The starting design is a 93-residue minibinder modelled against a glutathione S-transferase from Nitrobacteraceae. All structures and outcomes here are computed, so every change in binding is predicted, not measured.

Target sequence: MYQLHHFPSNANAAPHMVLEEFGQKYDLVLVDRVKNAQKSKDYLKINPNGRIPTLVDGDLVMFEAAAIVLHLVDQHPEAGPAPKVGTPERAKFYQWMIFLTNSLQEELMIWQSPDRLTGTDVAATEVVKRGAEKRAGAYLDVIRHLKENGPLFLGEKLSAADFYLVLLARWPRPMTSPPRSRPAIARLLDKVTALPSVRRPYAREGVTDEIC

Starting design: GLTREQFIKRFRSHLEKAKKYHKEGKNYKTIGPLMEVKIYVHPVVGPQSASQIFALGFISAKYREKVIKISEEILKAVENDDEETLNKYRDKQ

The predicted pose of the binder on its target:
């Protein structure tokens, strides 16, 4: 029985979409950021970074949304959404998963919360935010790979990388050049956000507008 | 840094943009100005309170309206040096 520790608008949406795609039994455990629960003593015992999400899978307790996604696809190889281990397609899947979490996600985290770097210096915060927006835009431009190799990250087959992009495309909607302004990304998002495995998690979070 | 006058002017400008888009039903466009408002709320109330106030603001129009109302109260309290109101929102301990 999986337990996914979650809060709306956090990175838990990626593993949540994967769990829905598999149809596995799971519980959602709210980590209430309105009450600062992510910094509580009990939560820090299972996630010392004080961040969301955390997965509990029996005796296994783990964090990092991308690592949780990789664990889930390894536990359910027949369910998809990932290529078979040991294939060139699996290597490309790793490439995109790591690019999404290590490059794009990190810039978006800085862009959303530049104060983590600058504290109370508002002028510095504005400079850092503008720089992070520019860098995130450059990483989004790398994903134009979809023009020739799309419509999804691995071509015609759905993978967890597509779910991960939906997560990351929602956060920067307020950017001057949002992800959807790139036609290849817009096509992917249109296809993937139509899936019940994407719609159910976001409906559960109370999203009533366009997901991304 | 900014002078008190510059700080208030920029805080008000972003908040008025958020209010305008929200009133017009442009929920998607409201998020950007609210992210800017958070930058100004943070030094006033502290990082924990700012995080808590804005935690749900990016989900739906209902939560964004609540964030706008709280931000207005904070801005007015800053403008009037109303420490009693500001203390309601500040980090505890």
């Amino acid at each position: 029985m999986y337990q996914l520790h979650h809060f709306p608008s956090n990175a838990n949406a990626a593993p949540h979409m994967v769990l829905e795609e598999f149809g596995q039994k799971y519980d959602l455990v709210l980590v209430d950021r309105v009450k600062n629960a992510q910094k509580s003593k009990d939560y820090l015992k299972i996630n010392p970074n004080g961040r969301i999400p955390t997965l509990v899978d029996g005796d296994l307790v783990m964090f990092e949304a991308a690592a949780i996604v990789l664990h889930l696809v390894d536990q359910h190889p027949e369910a998809g959404p990932a290529p078979k281990v040991g294939t060139p397609e699996r290597a490309k899947f790793y490439q995109w998963m790591i690019f999404l979490t290590n490059s794009l996600q990190e810039e978006l985290m800085i862009w959303q919360s530049p104060d983590r770097l600058t504290g109370t210096d508002v002028a510095a915060t504005e400079v850092v935010k503008r720089g992070a927006e520019k860098r995130a835009g450059a990483y989004l431009d790398v994903i134009r790979h979809l023009k020739e190799n799309g419509p999804l990250f691995l071509g015609e087959k759905l993978s967890a990388a597509d779910f991960y992009l939906v997560l990351l495309a929602r956060w920067p909607r307020p950017m001057t050049s949002p992800p959807r302004s790139r036609p290849a990304i817009a096509r992917l998002l249109d296809k993937v956000t139509a899936l019940p495995s994407v719609r159910r998690p976001y409906a559960r979070e109370g999203v009533t507008d366009e997901i991304c | 840094g900014l002078t008190r006058e510059q700080f208030i002017k920029r805080f008000r400008s972003h908040l008025e943009k958020a209010k305008k888009y929200h009133k017009e039903g442009k929920n998607y466009k409201t998020i950007g100005p609210l992210m800017e408002v958070k930058i100004y709320v943070h030094p006033v109330v502290g990082p924990q309170s700012a995080s808590q106030i804005f935690a749900l603001g990016f989900i739906s129009a209902k939560y964004r309206e609540k964030v706008i109302k709280i931000s207005e109260e904070i801005l007015k309290a800053v403008e009037n040096d109303d420490e009693e109101t500001l203390n309601k929102y500040r980090d505890k301990q």

The binder sits mainly on its second and third helices. On helix 2, M35 lies against target W111 and Q112, I39 against target V122 and T125, and H42 and P43 against target D115, G119 and T120. Binder L2, F7 and Y40 also gather around target V122, while binder R10 and Y40 make polar contacts with target E126. Near the start of helix 2, Y28 and I31 meet target R173 and P174.

On helix 3, S51, Q52, A55, L56 and I59 face two target loops, one carrying F7 and P8 and the other R33, V34 and N36. On helix 4, R64 forms a salt bridge with target D209.

Mutations are always in the binder. Each mutant is compared with its parent, the best design up to that point.

## Mutant 1: Q52→Y

Q52→Y is disfavored by the calculation. The parent's glutamine, on helix 3, hydrogen-bonds to the backbone of target V34 and rests against V34 and N36. Tyrosine keeps only the packing on V34, and binder A55 and L56 both come away from target F7. The stiff ring may fit this loop less well than a slender glutamine, disturbing its neighbors on the helix.

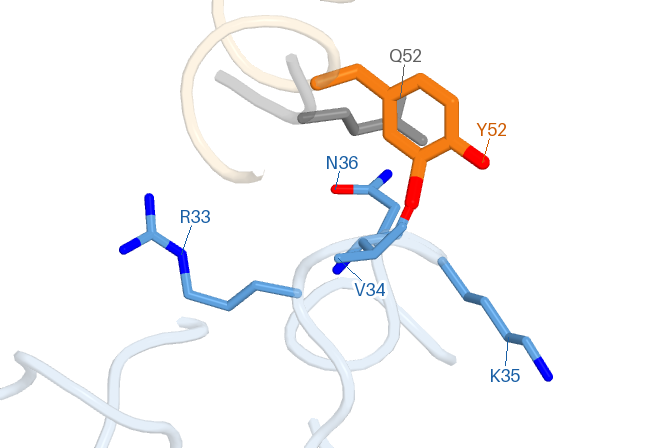
Q52→Y beside target R33, V34, K35 and N36, with the old side chain in gray, the new one in orange and target residues in blue. In every panel, a dashed line is a polar contact in that particular model; the text follows the consensus of the predictions, so the two can differ.

## Mutant 2: P43→F + I59→N

P43→F + I59→N gives a predicted loss. On helix 2, the phenylalanine keeps proline's contact with target T120 and adds V122. On helix 3, the asparagine gives up isoleucine's packing on target P8 but hydrogen-bonds to target S9, R170 and the backbone of E205. It also touches target V207 and makes a backbone-to-backbone bond with T208, while binder N27 settles against target D209.

The added contacts do not explain the loss. Polar groups must shed water to enter an interface, so new hydrogen bonds may not repay lost hydrophobic packing, but either mutation could be responsible.

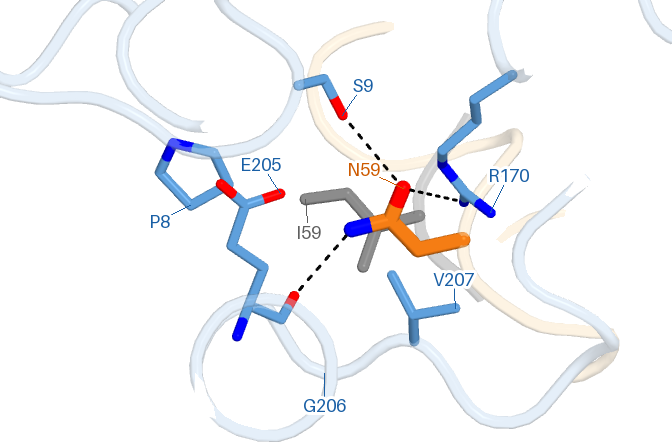
I59→N among target P8, S9, R170, E205, G206 and V207.

## Mutant 3: R10→I

R10→I leaves predicted binding about where it was. The arginine on helix 1 forms a salt bridge with target E126, whereas isoleucine has no lasting contact with the target. Binder Y40 also loses its hydrogen bond to E126. These polar links appear to contribute little, perhaps because water satisfies the glutamate about as well.

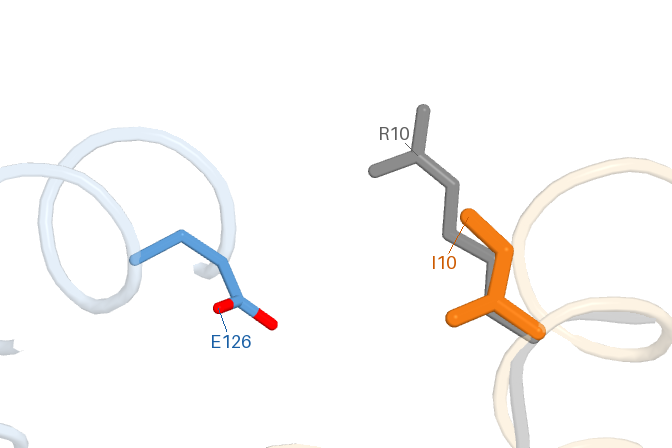
R10→I near target E126.

## Mutant 4: G32→P

G32→P is predicted to diminish binding. The glycine in helix 2 only grazes target P174, and the proline rests against it, so the contacts alone offer no explanation. Proline lacks the backbone NH that a helix uses for hydrogen bonding, and it may strain a helix that supplies much of the interface.

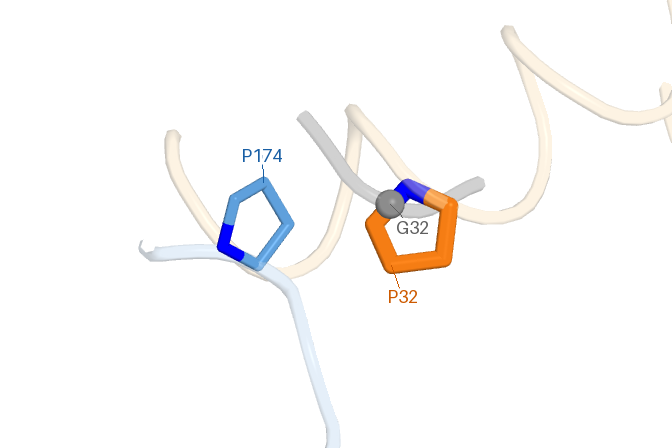
G32→P next to target P174.

## Mutant 5: N27→K

N27→K produces a large predicted loss. The parent's asparagine, on helix 2, just brushes target D209. A lysine might seem a natural partner for that aspartate, but the calculation cannot place this mutant on the target with confidence. With no reliable contacts to compare, the cause remains unclear.

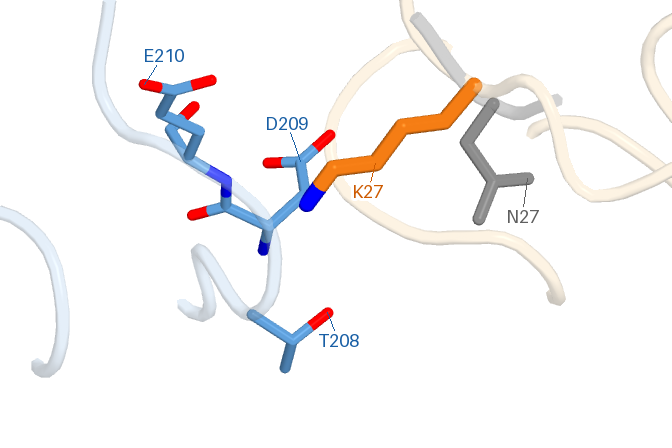
N27→K, with the mutant laid onto the parent's pose, near target T208, D209 and E210.

## Mutant 6: R10→H + Q52→E

R10→H + Q52→E is about neutral in the calculation. Histidine at position 10 drops the salt bridge to target E126, as isoleucine did. Glutamate at position 52 stays against target N36 but loses both the packing and the hydrogen bond at V34. Elsewhere, binder M35 leaves target W111 and Q112, and target F7 trades its contact with binder A55 for one with I59.

Glutamate has nearly the shape of glutamine, which may be why it is tolerated, although the histidine could be masking its effect. In this combination, at least, the bond to target V34 is dispensable.

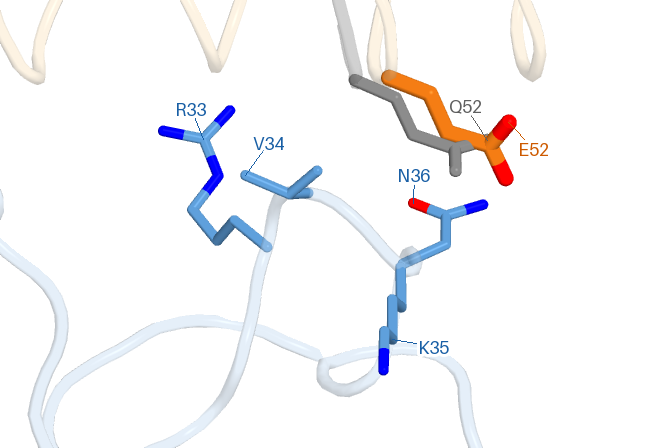
Q52→E beside target R33, V34, K35 and N36.

## Mutant 7: Q52→D + R64→N

The calculation disfavors Q52→D + R64→N. Aspartate is a carbon shorter than glutamine and holds none of its contacts with target V34 and N36. On helix 4, the neutral asparagine gives up arginine's salt bridge to target D209 and finds no other partner. Binder A55 again loses target F7. Two separate attachments disappear together, so the cost cannot be assigned to either one.

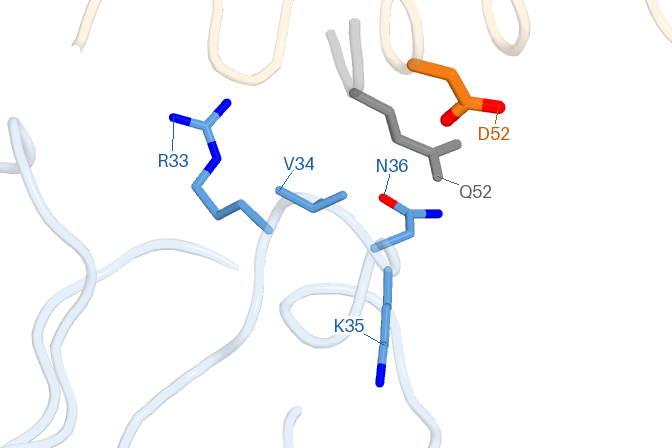
Q52→D beside target R33, V34, K35 and N36.

## Mutant 8: I59→M

I59→M brings no clear predicted gain or loss. The methionine on helix 3 keeps isoleucine's packing on target P8 and also reaches target F7. Binder L56 loses its own contact with that phenylalanine, and binder H42 picks up target T120. One hydrophobic side chain seems to stand in for another, with the packing on this loop mostly redistributed.

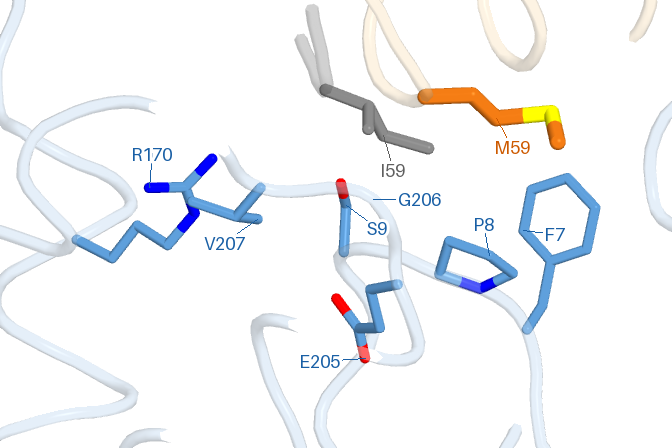
I59→M among target F7, P8, S9, R170 and E205 to V207.

## Mutant 9: K38→A

Predicted binding is essentially unchanged by K38→A. The lysine on helix 2 only skims target S113, and alanine makes no persistent contact. Removing both the charge and most of the side chain has little effect, which suggests that this position is peripheral to the interface.

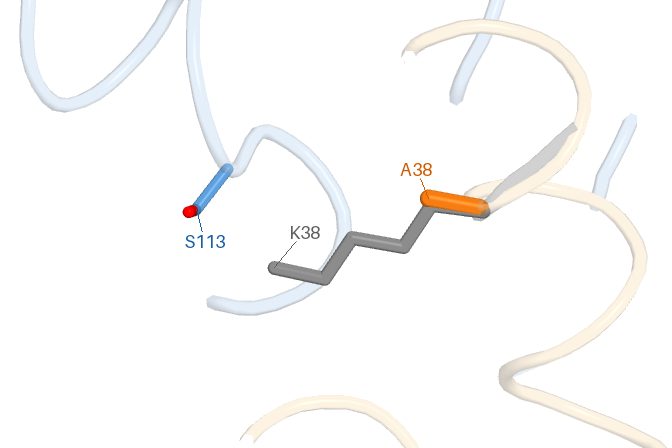
K38→A near target S113.

## Mutant 10: I39→K

I39→K is strongly disfavored by the calculation. The isoleucine on helix 2 lies against target V122 and T125. Lysine keeps T125 but leaves V122 and forms a salt bridge with target E126, which loses its links to binder R10 and Y40.

Those two links also vanished in R10→I at little cost. The likelier problem is therefore that a charged side chain replaces a hydrophobic one in the cluster around target V122, and the new salt bridge does not compensate.

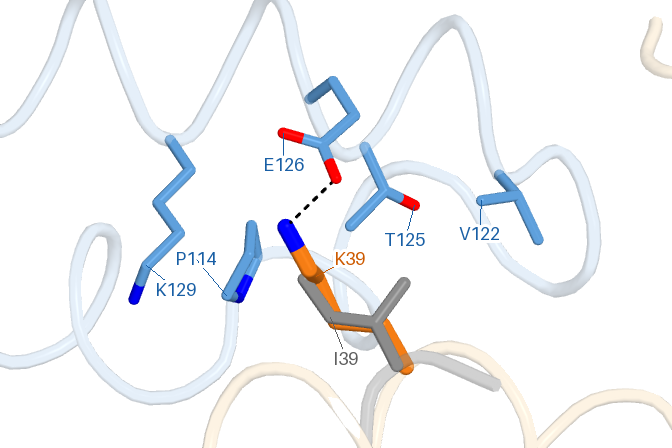
I39→K among target P114, V122, T125, E126 and K129.

## Mutant 11: S60→K

S60→K is neither favored nor disfavored to any clear degree by the calculation. The serine, in the loop after helix 3, lightly touches target G206 and T208. Lysine instead brushes target E205 without forming a salt bridge. Binder I59 gains target F7 and S9, binder P43 gains target V122, and binder A55 loses target F7. Neither side chain at position 60 engages the target firmly, and the shifts elsewhere seem to amount to little.

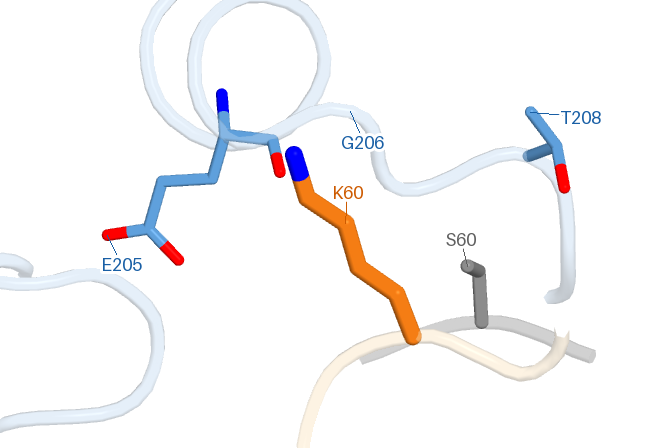
S60→K near target E205, G206 and T208.

## Mutant 12: I39→R

I39→R results in a predicted loss, though a smaller one than with lysine. The arginine keeps target T125, lies along target P114 and K129, and hydrogen-bonds to the backbone of target W111. It also brings its positive charge close to that of K129. Binder E36 gains a salt bridge to target K129, while binder Y40 loses its bond to target E126.

Like lysine, arginine abandons target V122. Its extra contacts may soften the penalty, but both mutants point to a preference for compact hydrophobic packing here.

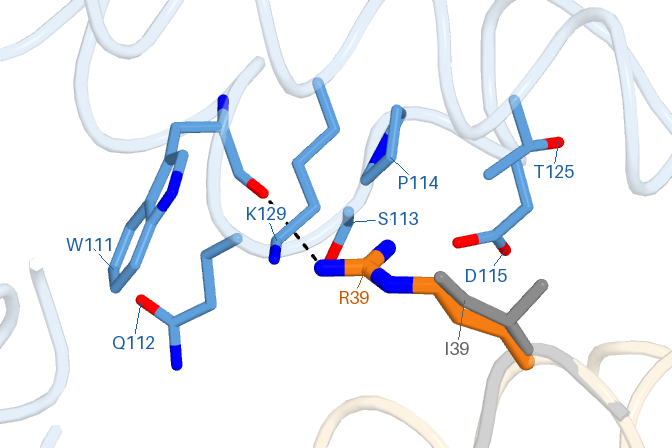
I39→R among target W111, P114, D115, T125 and K129.

## Mutant 13: Y28→N

Y28→N is predicted to boost binding. The tyrosine on helix 2 lies against target R173 and hydrogen-bonds to its backbone, whereas asparagine only grazes target R173 and D209. The contacts do not account for the gain, since the mutant has fewer of them. Possibly the bulky ring is awkward beside this loop and a small polar residue lets the binder settle more easily. This mutant becomes the parent.

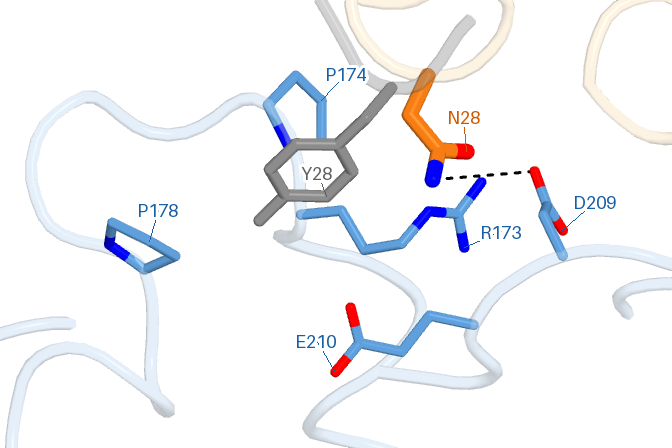
Y28→N near target R173, P174, P178, D209 and E210.

## Mutant 14: Q52→H

On the parent carrying Y28→N, Q52→H registers as a predicted loss. Histidine keeps the contact with target N36 but neither packs against target V34 nor bonds to its backbone. Binder A55 also separates from target F7 and R33.

Every replacement tried at position 52 loses the V34 bond, including the tolerated glutamate, so that bond is unlikely to be the whole explanation. Shape may matter more, as the two rings and the shorter aspartate all occur in mutants that fare worse.

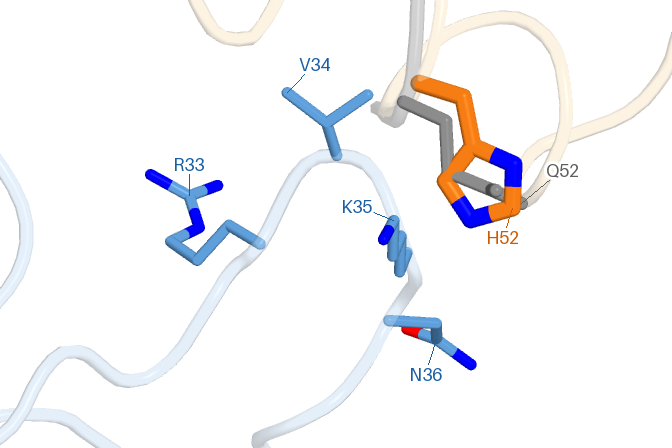
Q52→H beside target R33, V34, K35 and N36.

## Mutant 15: L56→V

L56→V makes little difference to predicted binding. The leucine on helix 3 rests against target F7 and V34, which the shorter valine only just reaches. Binder A55 also loses target V34. This patch apparently tolerates a smaller hydrophobic residue and looser packing.

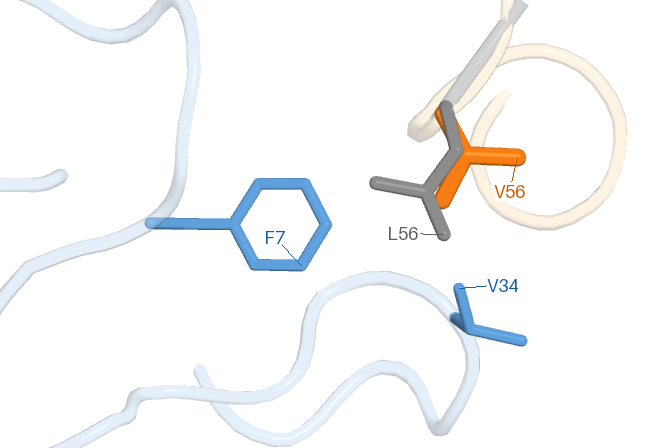
L56→V facing target F7 and V34.

## Mutant 16: F58→W + S60→N

F58→W + S60→N is favored by the calculation. In the parent, F58 on helix 3 is barely in contact with target R170 and R173, and S60 has no lasting partner. In the mutant, W58 hydrogen-bonds to both arginines through its backbone, and N60 bonds to the backbone of target G206. Binder N27 now lies against target D209, N28 against target R173 and I59 against target G206, while binder H42 loses a bond to the backbone of target G119.

Because the tryptophan's new bonds do not use its ring, the gain may reflect a closer seating of this end of helix 3. The two mutations are not separated, so neither can take the credit alone. Both are carried forward.

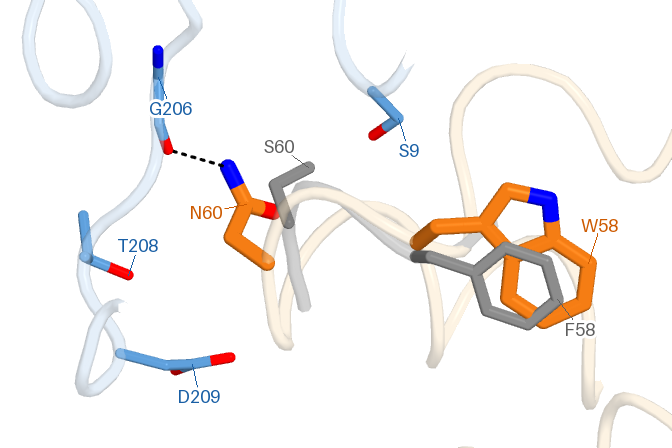
F58→W + S60→N near target S9, G206, T208 and D209.

## The resulting design

The best design overall is mutant 16, which carries Y28→N + F58→W + S60→N. It shows a large predicted gain over the starting design, and its interface is modelled with confidence.

Final sequence: GLTREQFIKRFRSHLEKAKKYHKEGKNNKTIGPLMEVKIYVHPVVGPQSASQIFALGWINAKYREKVIKISEEILKAVENDDEETLNKYRDKQ

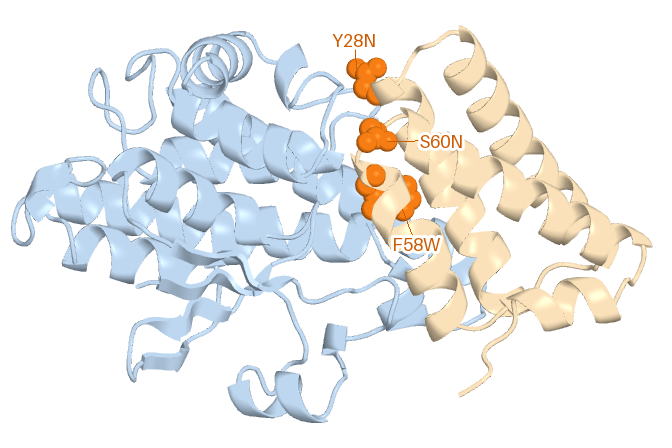
The whole final complex, with the target in pale blue, the binder in pale orange and the side chains that differ from the start as orange spheres.

## What this target wants from a binder

The predictions favor hydrophobic cover on target V122 and T125, with isoleucine at binder position 39 and binder L2, F7 and Y40 gathered around the valine. On helix 3, they favor glutamine at 52 against the target's V34 loop, with glutamate tolerated in one pairing. Hydrophobic residues at 56 and 59 cover target F7 and P8, with some freedom of size: valine serves at 56 and methionine at 59.

The predicted gains come where the binder meets target R170, R173 and the G206 to D209 loop. Here the calculation prefers a small polar asparagine to tyrosine at binder position 28, and tryptophan at 58 together with asparagine at 60. The final design also retains N27 and R64, both paired with target D209. By contrast, binder K38 and the salt bridge from binder R10 to target E126 appear expendable.

The changes to avoid, according to the predictions, are a positive charge at 39, lysine at 27, proline at 32 and the rings of tyrosine or histidine at 52. The pairs P43→F + I59→N and Q52→D + R64→N are also disfavored. An added salt bridge or hydrogen bond is no guarantee of a predicted gain on this surface, especially when it displaces hydrophobic packing.